# Side-chain swaps in a nanobody modelled against an Ignavibacteria response regulator

The target is a response regulator transcription factor from an Ignavibacteria bacterium, possibly a single domain of it.

Target sequence: MKKVLIADDNKYMLDALQEIIQIGGYRAEVADVDRPFKLSNELPDLILMDIKMSGKDGRVICRELKSKLKTKNIPIILLSASHQLHDSALEAGADDFMAKPFSMNELLEKINNLLIKK

Starting nanobody (both chains are numbered sequentially, without an antibody scheme): QVQLVESGGGSVQAGGSLRLSCAASGSTISDYGMAWFRQAPGKGREGVAVIYADIILYDAVKGRFTISQDNAKNTLYLQMNSLKPEDTAMYYCAAIPRGASILAFFRPESYQYWGQGTQVTVSS

In silico complex, binder last:
Amino acid sequence: MKKVLIADDNKYMLDALQEIIQIGGYRAEVADVDRPFKLSNELPDLILMDIKMSGKDGRVICRELKSKLKTKNIPIILLSASHQLHDSALEAGADDFMAKPFSMNELLEKINNLLIKK
Amino acid sequence: QVQLVESGGGSVQAGGSLRLSCAASGSTISDYGMAWFRQAPGKGREGVAVIYADIILYDAVKGRFTISQDNAKNTLYLQMNSLKPEDTAMYYCAAIPRGASILAFFRPESYQYWGQGTQVTVSS
Repeated sequence: MKKVLIADDNKYMLDALQEIIQIGGYRAEVADVDRPFKLSNELPDLILMDIKMSGKDGRVICRELKSKLKTKNIPIILLSASHQLHDSALEAGADDFMAKPFSMNELLEKINNLLIKK
Repeated sequence: QVQLVESGGGSVQAGGSLRLSCAASGSTISDYGMAWFRQAPGKGREGVAVIYADIILYDAVKGRFTISQDNAKNTLYLQMNSLKPEDTAMYYCAAIPRGASILAFFRPESYQYWGQGTQVTVSS
């Protein structure tokens, strides 16, 4: 079962994303957003991450992950309330981007497409 | 705790458009799962669209109807395009408090707060 890591500091969005990931047939893992970003020893198969998190920028984290041999091949989808951040998300190395609001089915389709390509 | 009032219904020729509004008071709609339901004469109440936490969970009328909300105005919308006679129904705005499972959002019996409804009539 593929594992999707979710990083978002909005509790309502986080709760909804966990259920949506499980409906899609994936295992959901929640990142601890109150501490510096850190992956567990069991690496996720995909990362779903909000750009704007309290005290953090998901684009910076994305760039760091893509710079490391162990993590550079993990697909990353960045989320934002602002459609204007699309180009900067891709420049940070994100494999895809979603502006809020988005549909559950659109999210699941993007996840499936990235997981199949791996 | 939340009161819901729909507006924007009416009569329209097939192919036309309407925009329904649901003004909320007493509580902030961002704390709820919000939905549009409809009921045609002699039929049960059916879900049209559901939104929660900026995620559109359900859209029964793909490509023709769009649910959205404006949290600053505390208002839920349903943009209805390319209307057909089978869209004729009473349309209801509904709210379910945060904390319910996503599966509950698809069931009309799970919604605690309802508007009075607004009639949409689409003529041939």

Every structure and outcome here reflects a computational prediction of the interface, not a laboratory measurement.

## I to L at position 55, I to N at 56 and R to H at 98

The first candidate combines these swaps and is predicted to be severely damaging, so the starting design remains the running best. In that design, the binder's I55, in CDR2, sits against a hydrophobic patch formed by target M13, L17, I20, F102 and M104. Its neighbour I56 makes backbone hydrogen bonds with target F102 and M104 and touches target S103, while R98, in CDR3, leans on target Y12.

The candidate has no reliable modelled placement. Reshaping the side chain in the patch and making its neighbour polar could both contribute, but no swap can be singled out.

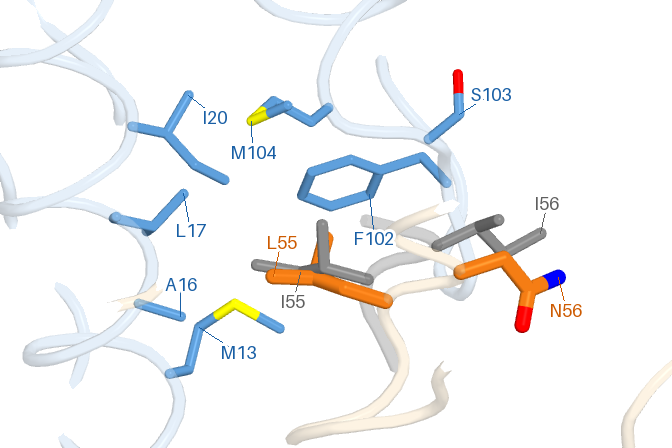
I to L at 55 and I to N at 56 near target M13, I20, F102 and M104, with old side chains gray, new ones orange and target residues blue. In every panel, a dashed line is a polar contact in that particular model; the description keeps to bonds found in a majority of the models.

## I to T at position 55

On its own, this swap is predicted to be severely damaging. Again the nanobody cannot be placed with confidence. Threonine keeps isoleucine's branched shape but is shorter and carries a hydroxyl. The likely cost is an underfilled hydrophobic patch and a polar group with no ready partner.

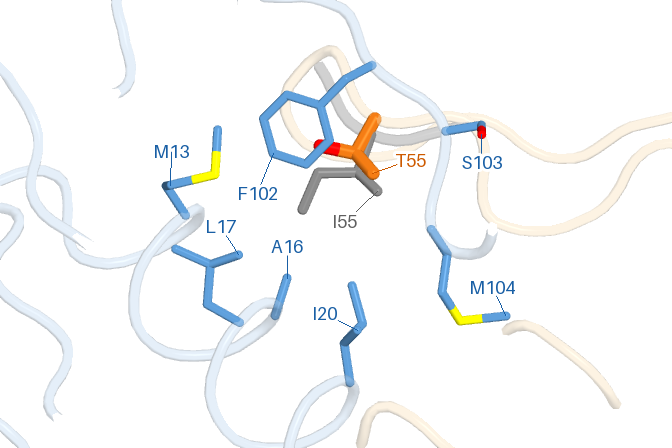
I to T at 55, laid onto the earlier design's pose, among target M13, L17, I20, F102 and M104.

## Y to L at position 52

The swap is predicted to be tolerated, leaving the running best unchanged. Tyrosine and leucine at this CDR2 position both rest against A16, in a target helix. A modest nonpolar surface appears sufficient here, without a ring or hydroxyl.

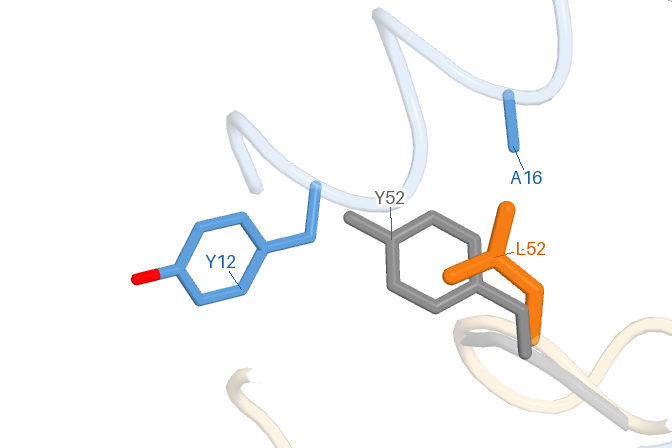
Y to L at 52 beside target Y12 and A16.

## I to V at position 102

This CDR3 candidate is also predicted to be tolerated, with no gain over the running best. The binder's I102 lies against target A16, E19 and I20, and its backbone hydrogen-bonds to E19. The shorter valine no longer reaches I20 but preserves the rest, which suggests that this particular contact is dispensable.

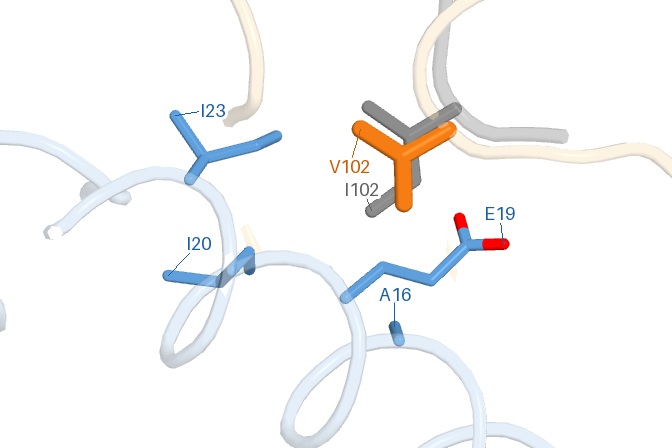
I to V at 102 near target A16, E19, I20 and I23.

## Q to A at position 112

Shortening this CDR3 side chain is predicted to be neutral, and the swap is not kept. Neither residue makes lasting contact with the target, so the interface has little to lose or gain.

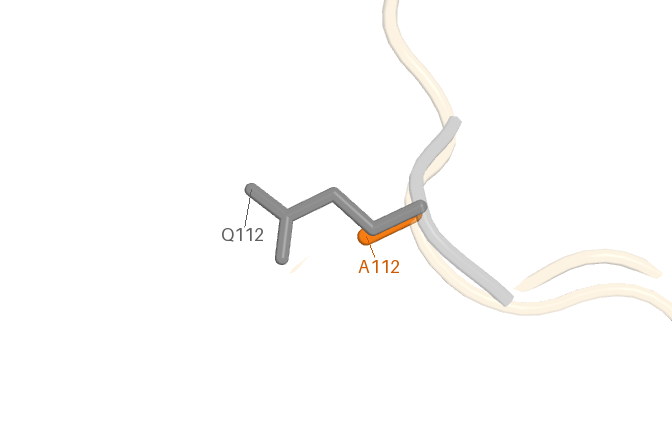
Q to A at 112, with no target residue close enough to draw.

## I to K at position 55, R to N at 98 and I to M at 102

Together, these swaps are predicted to be severely damaging. No trustworthy binding arrangement emerges. Lysine brings a charge to the hydrophobic patch, a plausible cause given the result with threonine. However, the binder residues that met target Y12 and the helical surface around A16 change too, so the cause is not isolated.

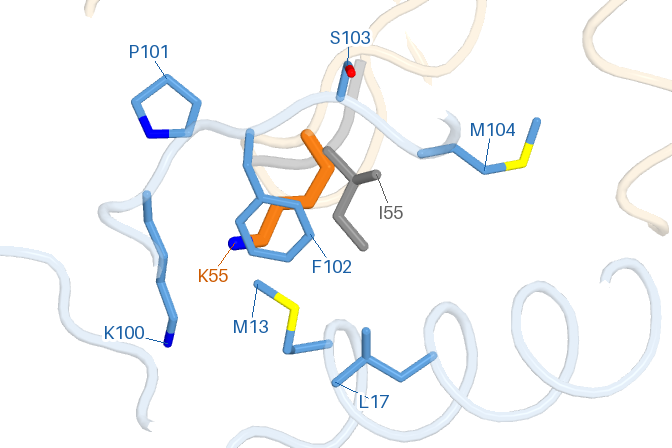
I to K at 55, laid onto the earlier design's pose, near target M13, L17, F102 and M104.

## D to V at position 54

This single CDR2 swap is predicted to be severely damaging. The binder's D54 lies against P101 in a target loop and forms a backbone hydrogen bond with target F102, whereas the valine candidate finds no dependable position. Valine branches close to the backbone and may hinder the local conformation needed for that bond.

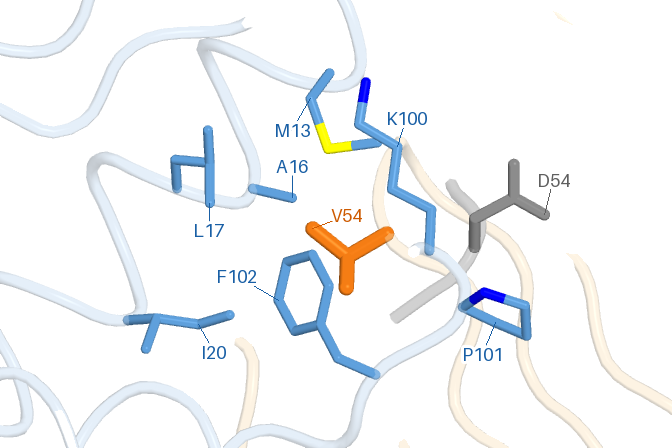
D to V at 54 near target M13, K100, P101 and F102.

## D to Y at position 31, D to V at 54 and S to R at 101

The combination is likewise predicted to be severely damaging. In the running best, D31 in CDR1 only grazes target Y12, and S101 in CDR3 hydrogen-bonds to target E19. The candidate's placement is too uncertain to show what replaces these contacts. Valine at 54 has this effect alone, so little can be learned about the other swaps except that they do not rescue it.

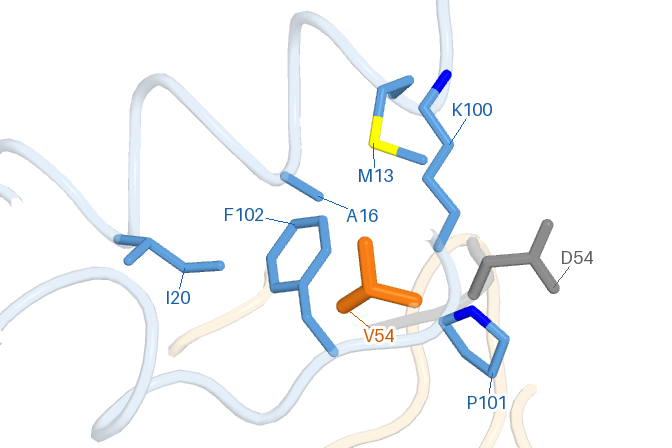
D to V at 54 in the combined candidate, near target M13, K100, P101 and F102.

## L to H at position 57

Histidine here is predicted to be advantageous, and the candidate becomes the running best. Like leucine, it rests against target M104, and the neighbouring binder residue I56 gains contact with target P101. A small adjustment of CDR2 may explain the benefit, since histidine itself finds no new partner.

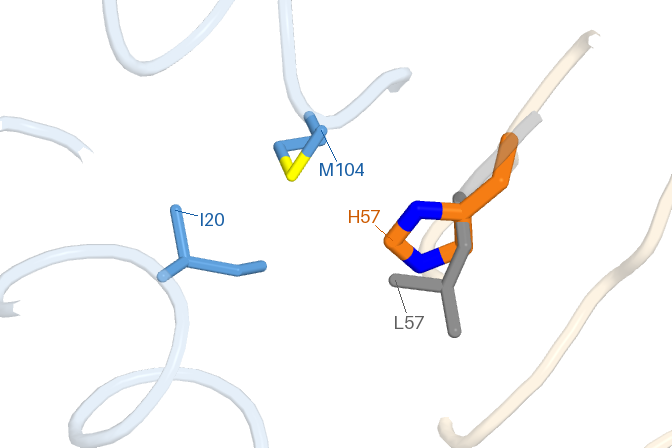
L to H at 57 beside target I20 and M104.

## S to T at position 30, D to N at 31 and D to S at 54

These swaps are predicted to be tolerated as a group, and none is carried forward. The binder's positions 30 and 31 lose their faint contact with target Y12. S54 keeps the backbone bond to target F102 and touches target K100 as well as P101. Position 54 therefore seems not to need a negative charge, and a small unbranched residue can serve.

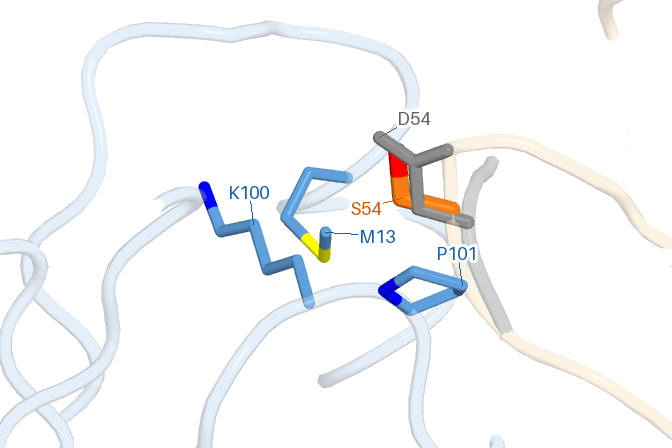
D to S at 54 near target M13, K100 and P101.

## S to Y at position 30, D to S at 31 and H to L at 57

This candidate is predicted to be advantageous and takes over as the running best. The binder's Y30 and S31 now settle against target Y12, while the restored L57 still meets target M104. Binder R98 leaves Y12 and forms salt bridges with target D15 and E19, and binder Y52 hydrogen-bonds to D15. Meanwhile, binder I56 loses contact with target P101 and S103.

Better coverage of the aromatic ring and charge pairing along the acidic helix could both help. The return to leucine cannot be credited separately, especially as histidine was favored when that position changed alone.

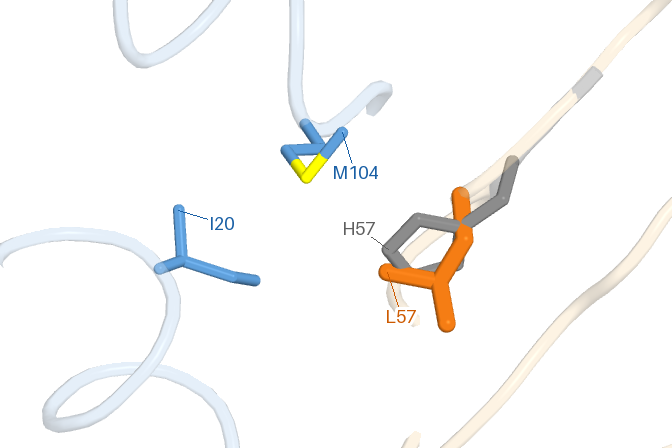
H to L at 57 beside target I20 and M104.

## D to G at position 54

Alone, this swap is predicted to be damaging, and the running best stands. Glycine preserves the backbone bond to target F102 but gives up the contact with target P101, although binder I56 regains target S103. The lost packing and a more flexible backbone are plausible costs. The penalty is milder than with valine, consistent with a position that copes better with a missing side chain than with an awkward one.

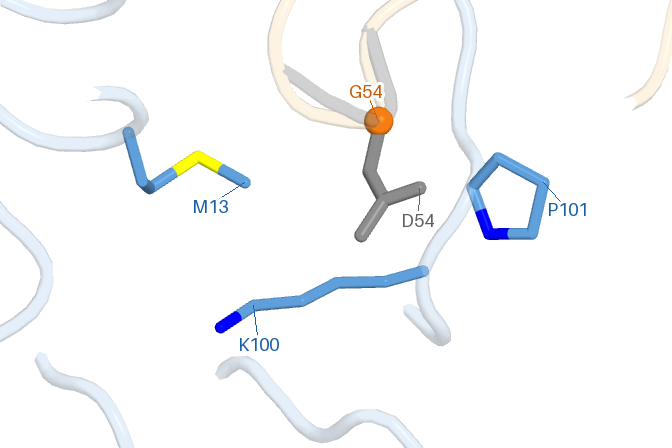
D to G at 54 near target M13, K100 and P101.

## A to L at position 53, D to G at 54 and F to M at 106

In combination, the swaps are predicted to be advantageous, and all enter the running best. In CDR2, A53 touched only target Y12, whereas the larger leucine also reaches target M13. G54 again keeps the backbone bond without touching target P101. In CDR3, M106 loses the marginal contact that phenylalanine made with target M104.

Elsewhere, binder R98 returns to target Y12 and I56 to target S103. Binder Y30 and S31 withdraw from Y12, and Y52 loses its bond to target D15. Because glycine alone was unfavorable, its companions apparently compensate for it or change its effect. The added hydrophobic reach of L53 is the likeliest explanation, though it is not tested alone.

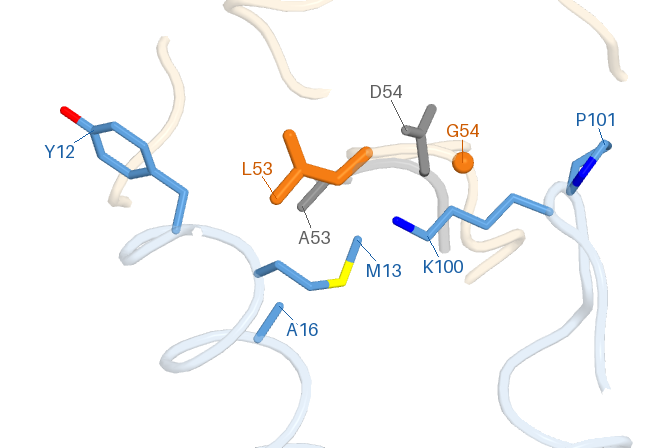
A to L at 53 and D to G at 54 near target Y12, M13, K100 and P101.

## G to D at position 54, L to P at 57 and G to L at 99

This candidate is predicted to be severely damaging and is set aside. The restored D54 touches target K100 and P101 and keeps its backbone bond. However, P57 only brushes target M104, and binder I55 loses that residue altogether. In CDR3, L99 lacks even glycine's slight contact with target Y12.

Proline restricts the backbone and may pull CDR2 away from M104. That fits the lost contacts, although the other swaps may share responsibility.

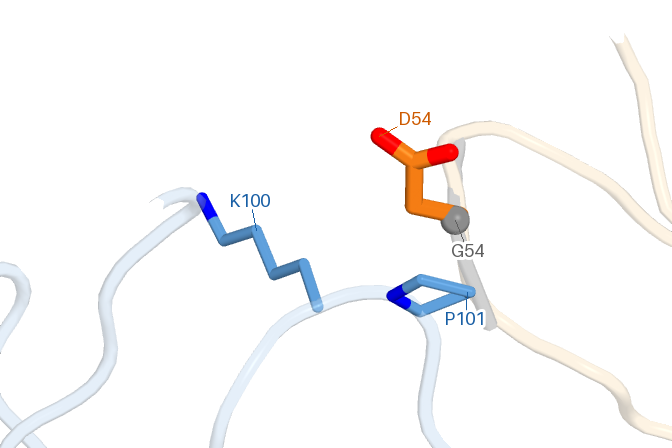
G to D at 54 beside target K100 and P101.

## I to F at position 55, G to F at 99 and L to K at 103

These swaps, too, are predicted to be severely damaging, and the running best is retained. Binder F55 still meets target M13, I20 and F102, and adds A16 and L17, but loses M104. F99 makes no lasting contact, K103 skims target E19 just as leucine did, and binder S101 loses its hydrogen bond to E19.

The ring at 55 may fit the patch poorly despite being hydrophobic. Alternatively, replacing G99 may distort CDR3, a change shared with the previous candidate.

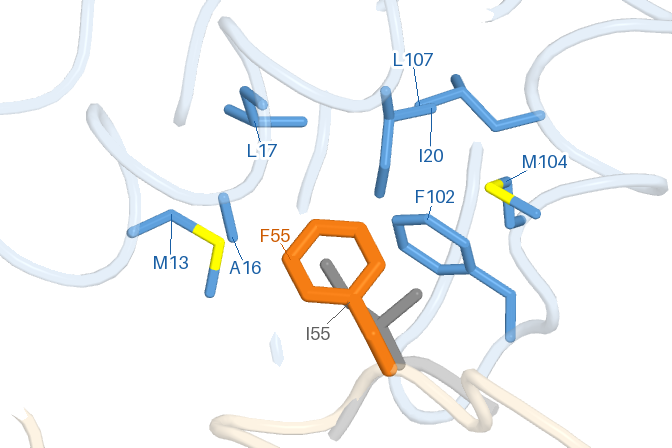
I to F at 55 among target M13, A16, L17, I20, F102 and M104.

## F to K at position 105

This CDR3 swap is predicted to be advantageous and is kept. Neither residue makes sustained contact with the target, so the effect appears indirect. Binder L103 now lies against target I23 and binder M106 against target M104, while I56 loses target S103 and S101 loses its bond to target E19. Exchanging an aromatic ring for a solvent-friendly lysine may let the loop settle differently, bringing its hydrophobic residues onto the target.

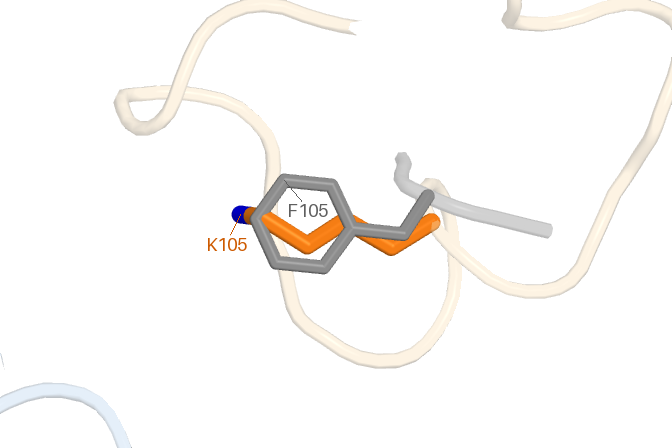
F to K at 105, with no target residue close enough to draw.

## The final design

The last candidate is the best overall, with a confidently modelled interface and a large predicted advantage over the start. It carries S to Y at 30, D to S at 31, A to L at 53, D to G at 54, F to K at 105 and F to M at 106.

Final sequence: QVQLVESGGGSVQAGGSLRLSCAASGSTIYSYGMAWFRQAPGKGREGVAVIYLGIILYDAVKGRFTISQDNAKNTLYLQMNSLKPEDTAMYYCAAIPRGASILAKMRPESYQYWGQGTQVTVSS

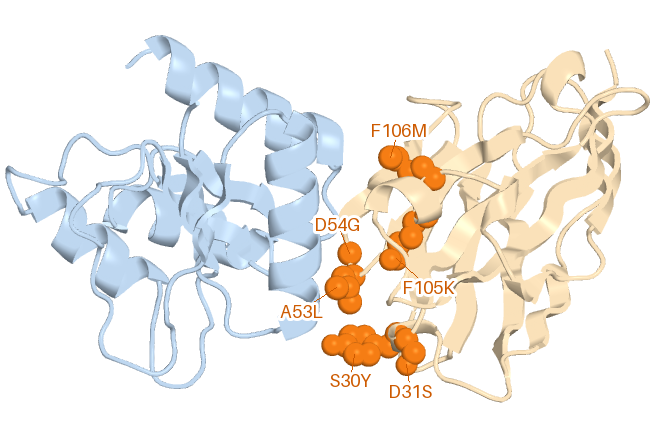
The final complex, with the target pale blue, the binder pale orange and side chains that differ from the start as orange spheres.

## What this target wants from a binder

The predictions favor a CDR2 that combines hydrophobic packing with backbone pairing. The binder's I55 sits against target M13, I20, F102 and M104, flanked by positions 54 and 56, whose backbones bond to the target loop at F102 and M104. Isoleucine is the preferred residue at 55: threonine is damaging alone, and leucine, lysine and phenylalanine appear only in damaging combinations. Position 54 suits aspartate or serine, with glycine favored only alongside other swaps. Leucine at 53 covers target Y12 and M13, tyrosine or leucine at 52 meets target A16, and leucine or histidine at 57 meets target M104.

In CDR3, the favored design uses R98 to lean on and hydrogen-bond to target Y12. It places isoleucine at 102 along the helix from target A16 to I23, where valine was also tolerated. Nonpolar L103 and M106 reach target I23 and M104, apparently helped by lysine at the non-contacting position 105.

The predictions argue most clearly against threonine at binder position 55 and valine at 54. Proline at 57 and bulky replacements for G99 also warrant caution, though the evidence against them comes only from combined swaps.